A minibinder against the DjlA N-terminal domain

The target was a co-chaperone DjlA N-terminal domain-containing protein from unclassified Deltaproteobacteria, with the sequence: MTDTEKLIYLSNLVIVARCDGETATSEVEVVTRACAEIGASNWTLQQALNQFGDPLPSLRALVRFSDRVRNLEDMIAICIADSELSPQEKKVIAKVAIDIGLSQDQTNQIISQVLAQR

The starting design was a four-helix minibinder of 67 residues: ESEFEKEMRKFFTKEEREEVIKAFKEQEKDANSNDASPLKKVYKKYPDKMVKFTAFLFKKVKKKKKQ

The two are predicted to dock like this:
């Protein structure tokens, strides 16, 4: 994953972490783990935070499909870190899933897998 | 570097900062960055400090925007 892709990856996580304007500690913990997993520095995270307020970036900018799915999984993990999915969060997840070509059944399976891993 | 590295001083000692920054640079160099071993090592070694610094970044940017 390139530095540009890491920036896009984290930008998507920041959007869901700040979906209602507040970011809980449990959501910060998920983002921290994601940075470690993709090899993104805190400097890249700061760049993603500074770009918050832009239109939702497309996961299709991530070259590998596996990276797109992983990004969606982390977005879901953030959304459910300390609460249930809000209507706004559900809309973001659904829009992203459609954008990367997931069926409704595939998206539901991913959500169930993330919930089971809690 | 600049402000970002100065802000790390709030959470890390000099030796810790050098270790974390080295890991950031090694990770950025590696074309196989999906193996995040250098960064995973520092996140494992300093889990609380890494989380606190990440939380600081979230608050800092939010504060800058100020409603």
């Amino acid at each position: 994953m390139t530095d540009t892709e890491k920036l896009i990856y984290l930008s998507n996580l920041v959007i869901v972490a700040r979906c209602d304007g507040e970011t809980a500690t449990s959501e910060v913990e998920v983002v921290t783990r994601a940075c470690a997993e993709i090899g993104a520095s805190n400097w890249t995270l700061q760049q993603a935070l500074n770009q918050f307020g832009d239109p939702l970036p497309s996961l299709r900018a991530l070259v590998r499909f596996s990276d797109r799915v992983r990004n969606l999984e982390d977005m879901i993990a953030i959304c459910i870190a300390d609460s249930e999915l809000s209507p706004q969060e559900k809309k973001v997840i659904a829009k992203v899933a459609i954008d990367i070509g997931l069926s409704q059944d595939q998206t539901n399976q991913i959500i169930s897998q993330v919930l089971a891993q809690r | 570097e600049s402000e970002f590295e100065k802000e790390m001083r709030k959470f890390f000692t000099k030796e810790e900062r050098e270790e974390v920054i080295k890991a950031f640079k090694e990770q950025e160099k590696d074309a196989n960055s999906n193996d995040a071993s250098p960064l995973k090592k520092v996140y494992k070694k300093y889990p609380d400090k890494m989380v606190k610094f990440t939380a600081f970044l979230f608050k800092k940017v939010k504060k800058k925007k100020k409603q």

The site centered on two target helices, one carrying V28 to I38 and the other N42 to N50, joined by the loop G39, A40 and S41. Target A17, R18 and the loop from G21 to T23 formed one edge. Binder helices 1 and 2 approached the region around target N42, helix 3 lay by target A36, and helix 4 ran across target V28, L45 and L49.

All structures and binding outcomes here were computed by a structure prediction model, not measured. Each trial made several changes to the parent sequence, the best design up to that point.

Trial 1 made the changes F4I, F24W and L39I, and predicted binding was essentially unchanged. In binder helix 1, I4 traded target N42 and W43 for Q46. In helix 2, W24 kept target N42 but left S41, and in helix 3, I39 shifted from target A40 to A36 while staying on G39. Binder F53 and T54 also lost contacts. The exchange of one hydrophobic group for another seemed tolerated, but the parent sequence stayed.

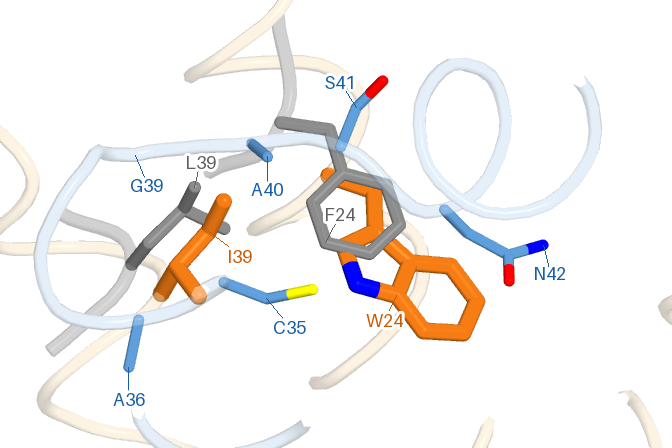
L39I and F24W near target A36, G39, S41 and N42, with old side chains gray, new ones orange and target residues blue. The close-ups each come from a single predicted structure, whose polar contacts are dashed; the discussion ignores those that don't recur across predictions.

Trial 2, S33R with L57Y, gave a large predicted loss. The model could not place the variant reliably. Binder S33, in a loop, had made no lasting contact, whereas L57 in helix 4 had rested against target N42. The larger tyrosine may have crowded that spot, although the arginine could also have been responsible.

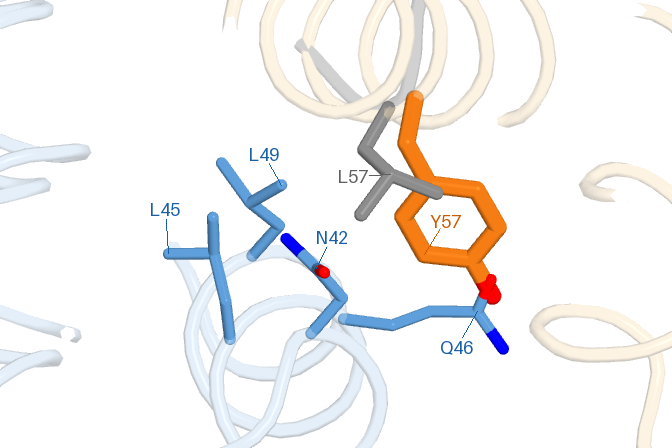
L57Y near target N42, L45, Q46 and L49, with the variant overlaid on the parent's pose.

With E28D and F58M, trial 3 was predicted to bind more weakly. Binder F58, in helix 4, had lain against target A17, T23, V31 and L49. Methionine kept the backbone hydrogen bond to target R18 and most of that packing, exchanging A17 for V28. A flexible chain may have filled this largely nonpolar hollow less well than a flat ring. In helix 2, position 28 only grazed the target with either acid.

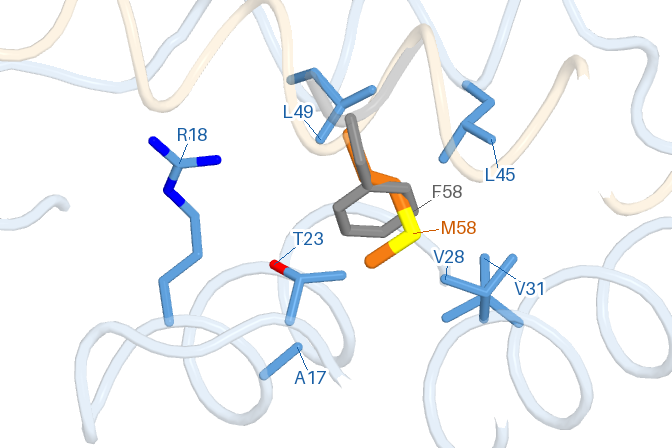
F58M among target A17, R18, T23, V28, V31 and L49.

Trial 4 combined F4I, F58L and K62G and was strongly disfavored by the calculation. No dependable complex emerged. F4I had already appeared in a neutral trial, so suspicion fell on binder helix 4. Leucine offered the hollow less surface than phenylalanine, while glycine, a poor helix former, removed the lysine that had hydrogen-bonded to the backbone of target G21.

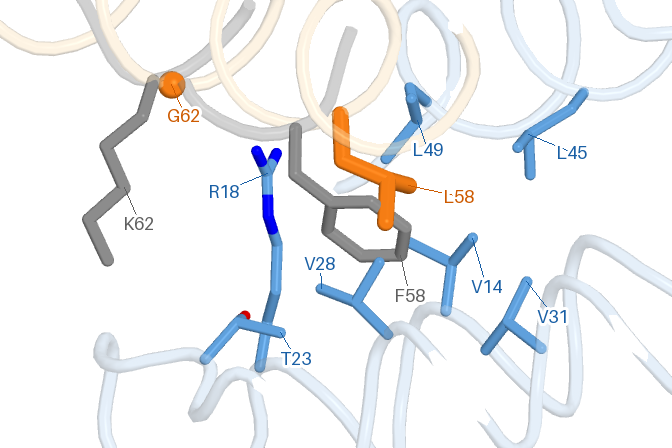
F58L and K62G near target R18, T23, V31 and L49, with the variant overlaid on the parent's pose.

The changes N34D, L39N and M50L in trial 5 left predicted binding about where it was. Binder D34, in a loop, formed a salt bridge with target R64 and a hydrogen bond to the backbone of M1. Binder N39 stayed against target G39 and hydrogen-bonded to the backbone of G39 and A40, which suited a loop with exposed peptide groups. Position 50 in helix 4 remained marginal. The new polar contacts brought no net advantage, and the changes were dropped.

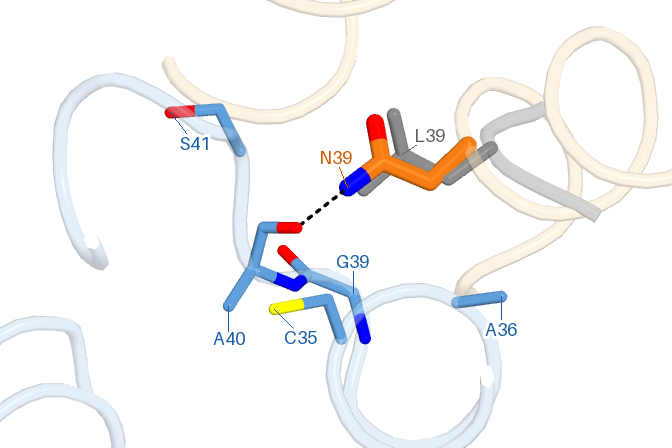
L39N beside target G39, A40 and S41.

A large predicted loss followed Q27E and K62V in trial 6. The variant had no well-defined placement. Binder Q27, in helix 2, had touched target G39, and glutamate added a charge there. Valine at 62 could not supply the lysine's hydrogen bond to target G21. Either change might have mattered.

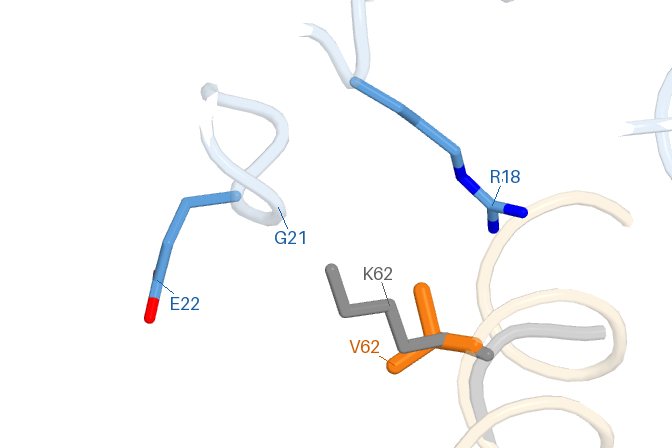
K62V near target R18, G21 and E22, with the variant overlaid on the parent's pose.

Trial 7 introduced A36V and P47W and was predicted to bind more tightly. In binder helix 3, alanine had only brushed the target, whereas valine settled against target G39, whose lack of a side chain allows close approach. In helix 4, tryptophan reached target T32 and R33, where proline had made no steady contact. The added surface plausibly outweighed the contacts that binder T54 and L57 lost with target N42. This variant became the parent sequence.

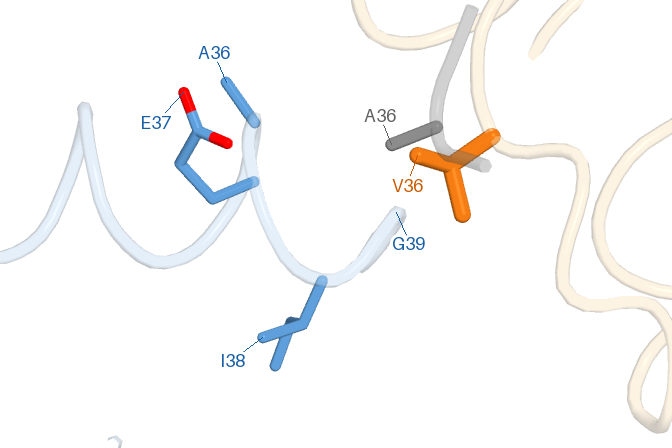
A36V beside target A36, E37, I38 and G39.

Trial 8, A31L with the reversal V36A, was disfavored by the calculation. Binder A31, in a loop, had skimmed the target's N-terminus, and leucine found no stable partner. Alanine at 36 gave up target G39, and the salt bridge between binder K40 and target E37 disappeared. This suggested that the valine was useful, though A31L prevented a clean test.

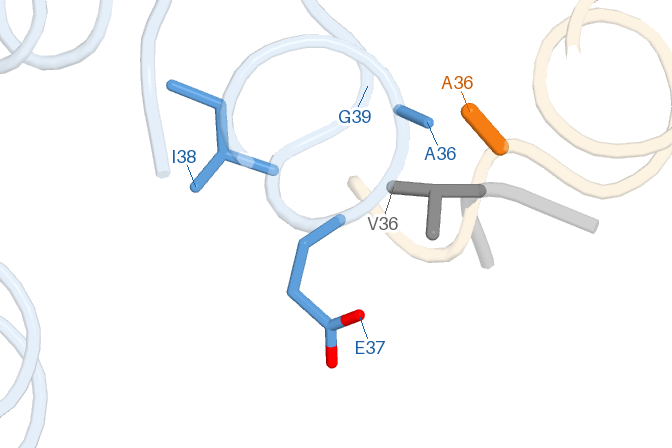
V36A beside target A36, E37, I38 and G39.

T54I and F58I produced a predicted loss in trial 9. In binder helix 4, I54 packed against target V28, T32, N42 and L45, but lacked the hydroxyl that had hydrogen-bonded to T32. Binder I58 kept target T23 and L49 and made a backbone hydrogen bond to R18, yet no longer reached V31. Once again, a smaller side chain seemed to fill the hollow incompletely.

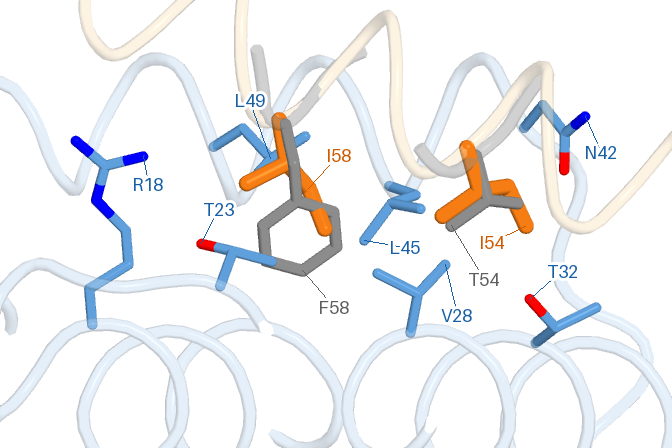
T54I and F58I near target T23, V28, T32, L45 and L49.

Trial 10 carried E7D and A55K, with no appreciable change in predicted binding. In binder helix 1, D7 lost a glancing contact with target Q46. In helix 4, K55 preserved the packing on target V28 and added a hydrogen bond to T25. Such a bond, if exposed, competes with water and may be worth little. Neither change was kept.

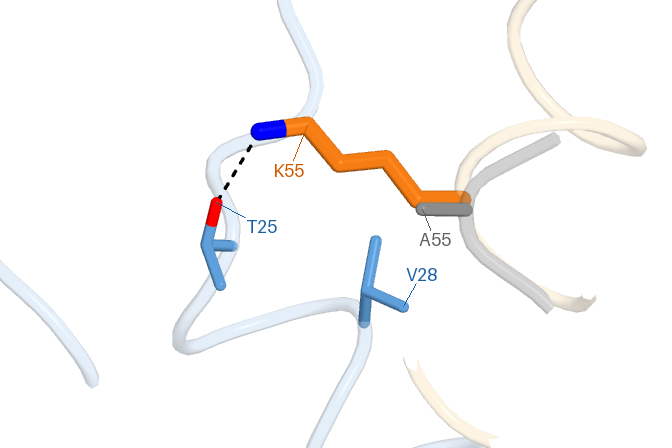
A55K beside target T25 and V28.

In trial 11, F4L, Y43D and K62R were predicted to bind much more weakly. No credible pose was found. Binder Y43, in helix 3, had covered target T32, C35 and A36 and hydrogen-bonded to the backbone of A40, a patch poorly suited to a short, charged aspartate. The other changes were chemically milder, but could have disturbed binder F4 on target N42 and W43, or K62 with its bonds to target G21 and E22.

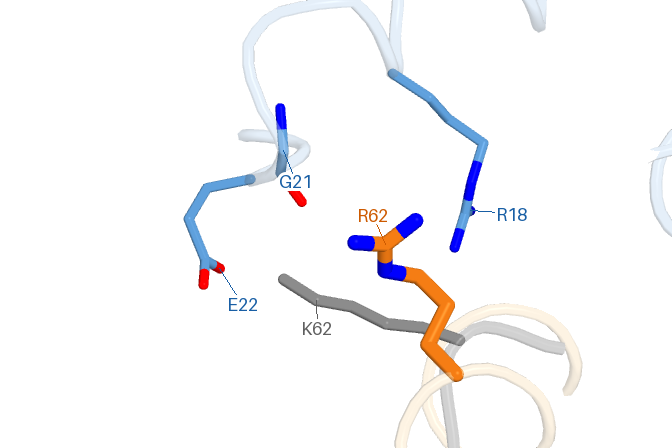
K62R near target R18, G21 and E22, with the variant overlaid on the parent's pose.

Trial 12 brought together F4M, F24M and Q27A for a predicted gain. Both methionines retained the partners of the rings they replaced, with binder M4 adding target Q46 and M24 adding target W43. Binder A27 largely withdrew from target G39, while its neighbor E28 now packed against and hydrogen-bonded to target S41. Slimmer side chains may have let helices 1 and 2 fit more closely. The gain came even though binder K62 lost its hydrogen bond to target G21, and all three changes were carried forward.

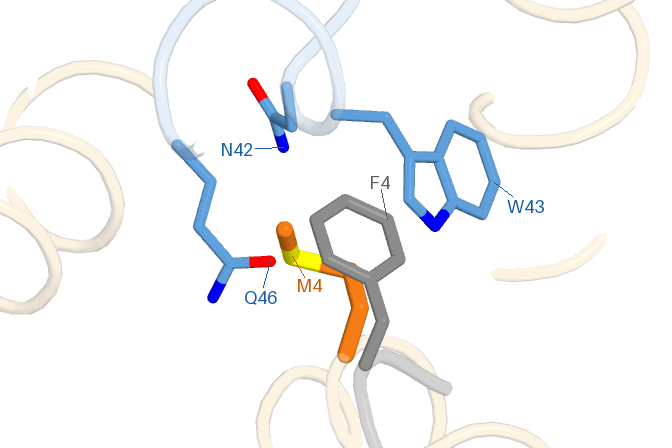
F4M beside target N42, W43 and Q46.

The calculation disfavored trial 13, which made M4E and K52P. Binder E4 still touched target W43 and Q46 but left N42, and it placed a charge beside an aromatic ring. Position 52 made no steady contact in either form. Proline can distort a helix, however, which might explain why nearby binder T54 lost target L45.

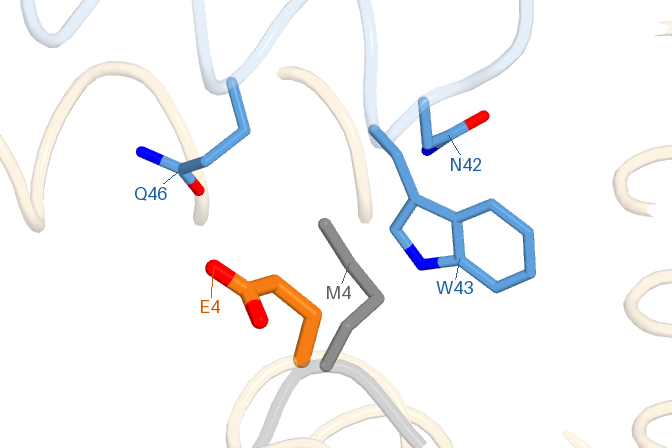
M4E beside target N42, W43 and Q46.

Trial 14, L57K with F58D, was predicted to bind far more weakly. The model found no convincing arrangement. Binder L57 had lain on target N42, and F58 against target T23, V28, V31 and L49. Both were now charged, and burying aspartate in that nonpolar hollow would presumably have been costly.

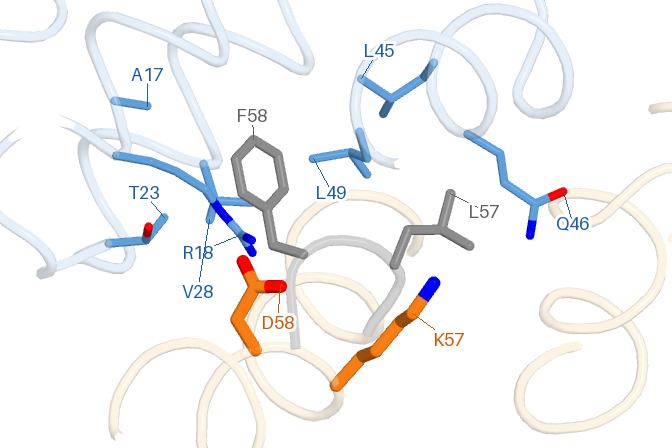
L57K and F58D near target T23, V28, L45 and L49, with the variant overlaid on the parent's pose.

L39S, V51G and F53L gave a large predicted loss in trial 15. The binder moved to a different pose. Its S39 no longer touched the target loop, G51 left target E29 and T32 for a backbone hydrogen bond with L59, and L53 left target N42 for K95. Trimming three hydrophobic side chains at once probably removed too much of what held helices 3 and 4 on the original site.

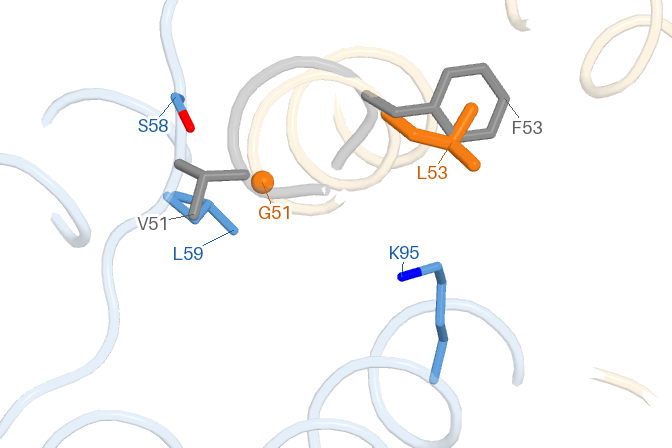
V51G and F53L near target S58, L59 and K95, with the parent binder overlaid on the new pose.

Trial 16 tested F12L, Y43L and V61K, which the calculation strongly disfavored. The placement was again unreliable. Leucine at binder 43 lacked both the ring that covered target T32, C35 and A36 and the hydroxyl available to A40. In helix 4, lysine put a charge where valine had met target L49. Binder F12, in a loop, had no regular target partner, though it may have supported the fold.

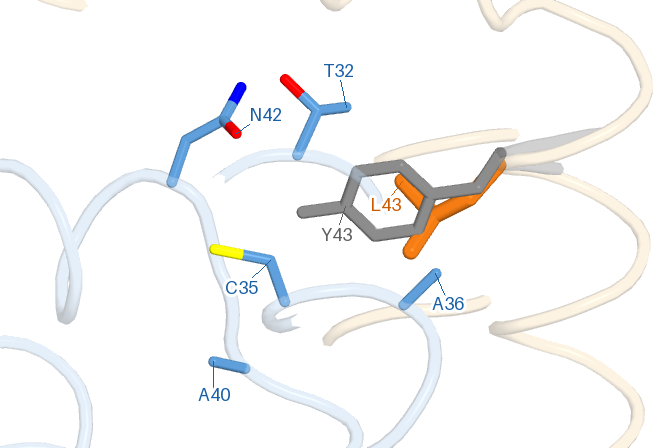
Y43L near target T32, C35, A36 and A40, with the variant overlaid on the parent's pose.

With E7R, K40E and K66Y, trial 17 showed a predicted loss. Binder R7 gained a hydrogen bond to target Q46, and Y66, late in helix 4, only brushed target R18 and F52. In helix 3, the charge reversal at 40 removed the salt bridge with target E37. Bringing one acid near another was a plausible cause, and binder E28 also lost its packing on target S41.

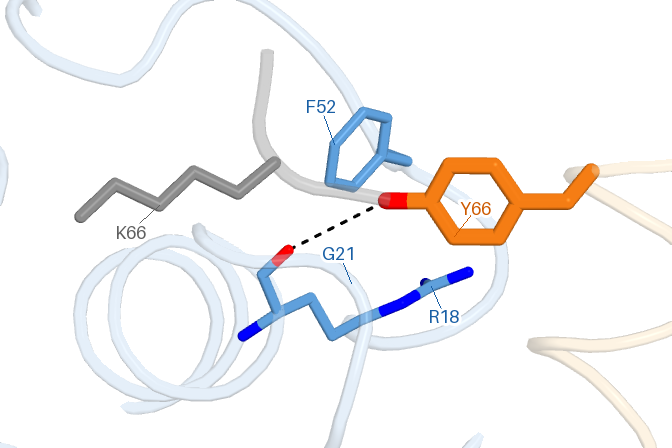
K66Y near target R18, G21 and F52, with the parent binder overlaid on the new pose.

Trial 18 made M4V, K44R and V61A and was favored by the calculation. Binder V4 kept target W43 and Q46 while releasing N42, and its neighbors S2 and E5 joined it on W43, perhaps because valine left them room. Binder A61 still reached target L49, and R44 in helix 3, like the lysine, had no steady contact. Binder K40 exchanged its salt bridge with target E37 for a hydrogen bond to that residue's backbone, and F58 lost its backbone bond to target R18. The contacts did not single out a cause. The variant became the parent sequence.

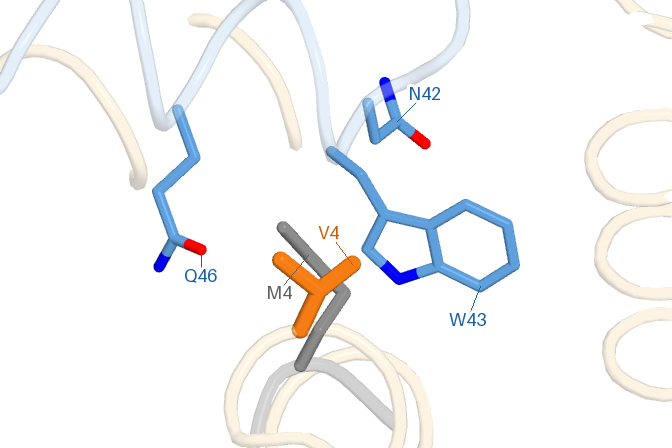
M4V beside target N42, W43 and Q46.

E28D, L39F and K40R were predicted to bind much more weakly in trial 19. Binder E28 had hydrogen-bonded to target S41 and T44 and packed against S41 and W43. The shorter aspartate lost all of this and lay near the like charge of target D3. Binder F39 added target A36, and R40 formed a salt bridge with target E37, but binder V36 left target G39 and Y43 lost its bond to target A40. The bulkier ring may have displaced these neighbors.

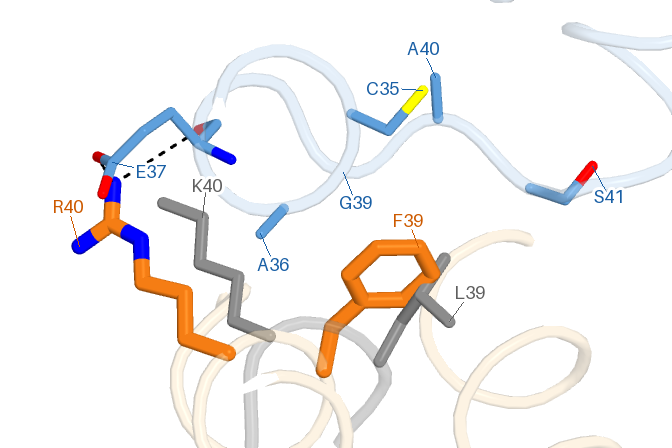
L39F and K40R near target A36, E37, G39, A40 and S41.

The best design was therefore that of trial 18, which differed from the start by F4V, F24M, Q27A, A36V, K44R, P47W and V61A. It was predicted to bind far more tightly than the starting design, with a confidently modelled interface. Its sequence was: ESEVEKEMRKFFTKEEREEVIKAMKEAEKDANSNDVSPLKKVYRKYWDKMVKFTAFLFKKAKKKKKQ

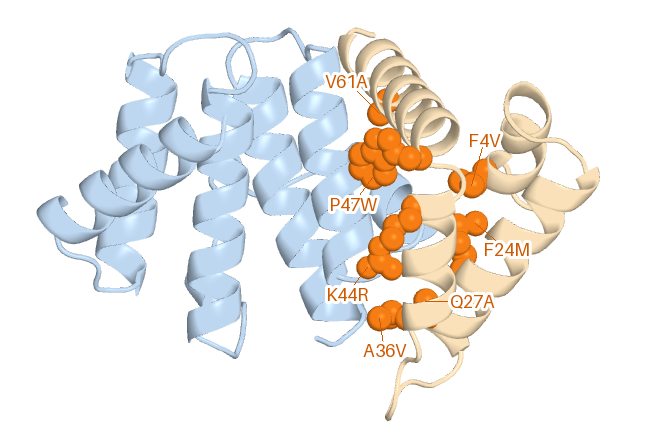
The final complex, with the target pale blue, the binder pale orange and side chains that differ from the start as orange spheres.

Because changes always came in groups, the preferences at single positions remained inferences. The predictions favored two aromatic anchors on the binder: F58 in the hollow formed by target A17, T23, V28, V31 and L49, and Y43 across target T32, C35 and A36. Every variant that replaced either was disfavored. Around them, the favored designs had hydrophobic V51, F53 and L57, a hydroxyl at 54 for target T32, and the broad ring of W47 over target T32 and R33.

Along the target loop from G39 to S41, the predictions favored valine at binder 36 and a medium-sized side chain at 39, where leucine, isoleucine and asparagine all seemed acceptable. Near target W43, they favored nonpolar side chains slimmer than phenylalanine at binder 4 and 24, with alanine at 27 and a full-length glutamate at 28 to reach target S41 and T44. Lysine was favored at binder 40 beside target E37, and at 62 beside target G21, although its hydrogen bond there was not always present.

The predictions argued against introducing charges at binder 4, 43, 57, 58 or 61, an acid at 40, and glycine or proline within helix 4. Extra hydrogen bonds and salt bridges did not by themselves improve predicted binding. The calculation favored close, mostly nonpolar packing that left both aromatic anchors in place.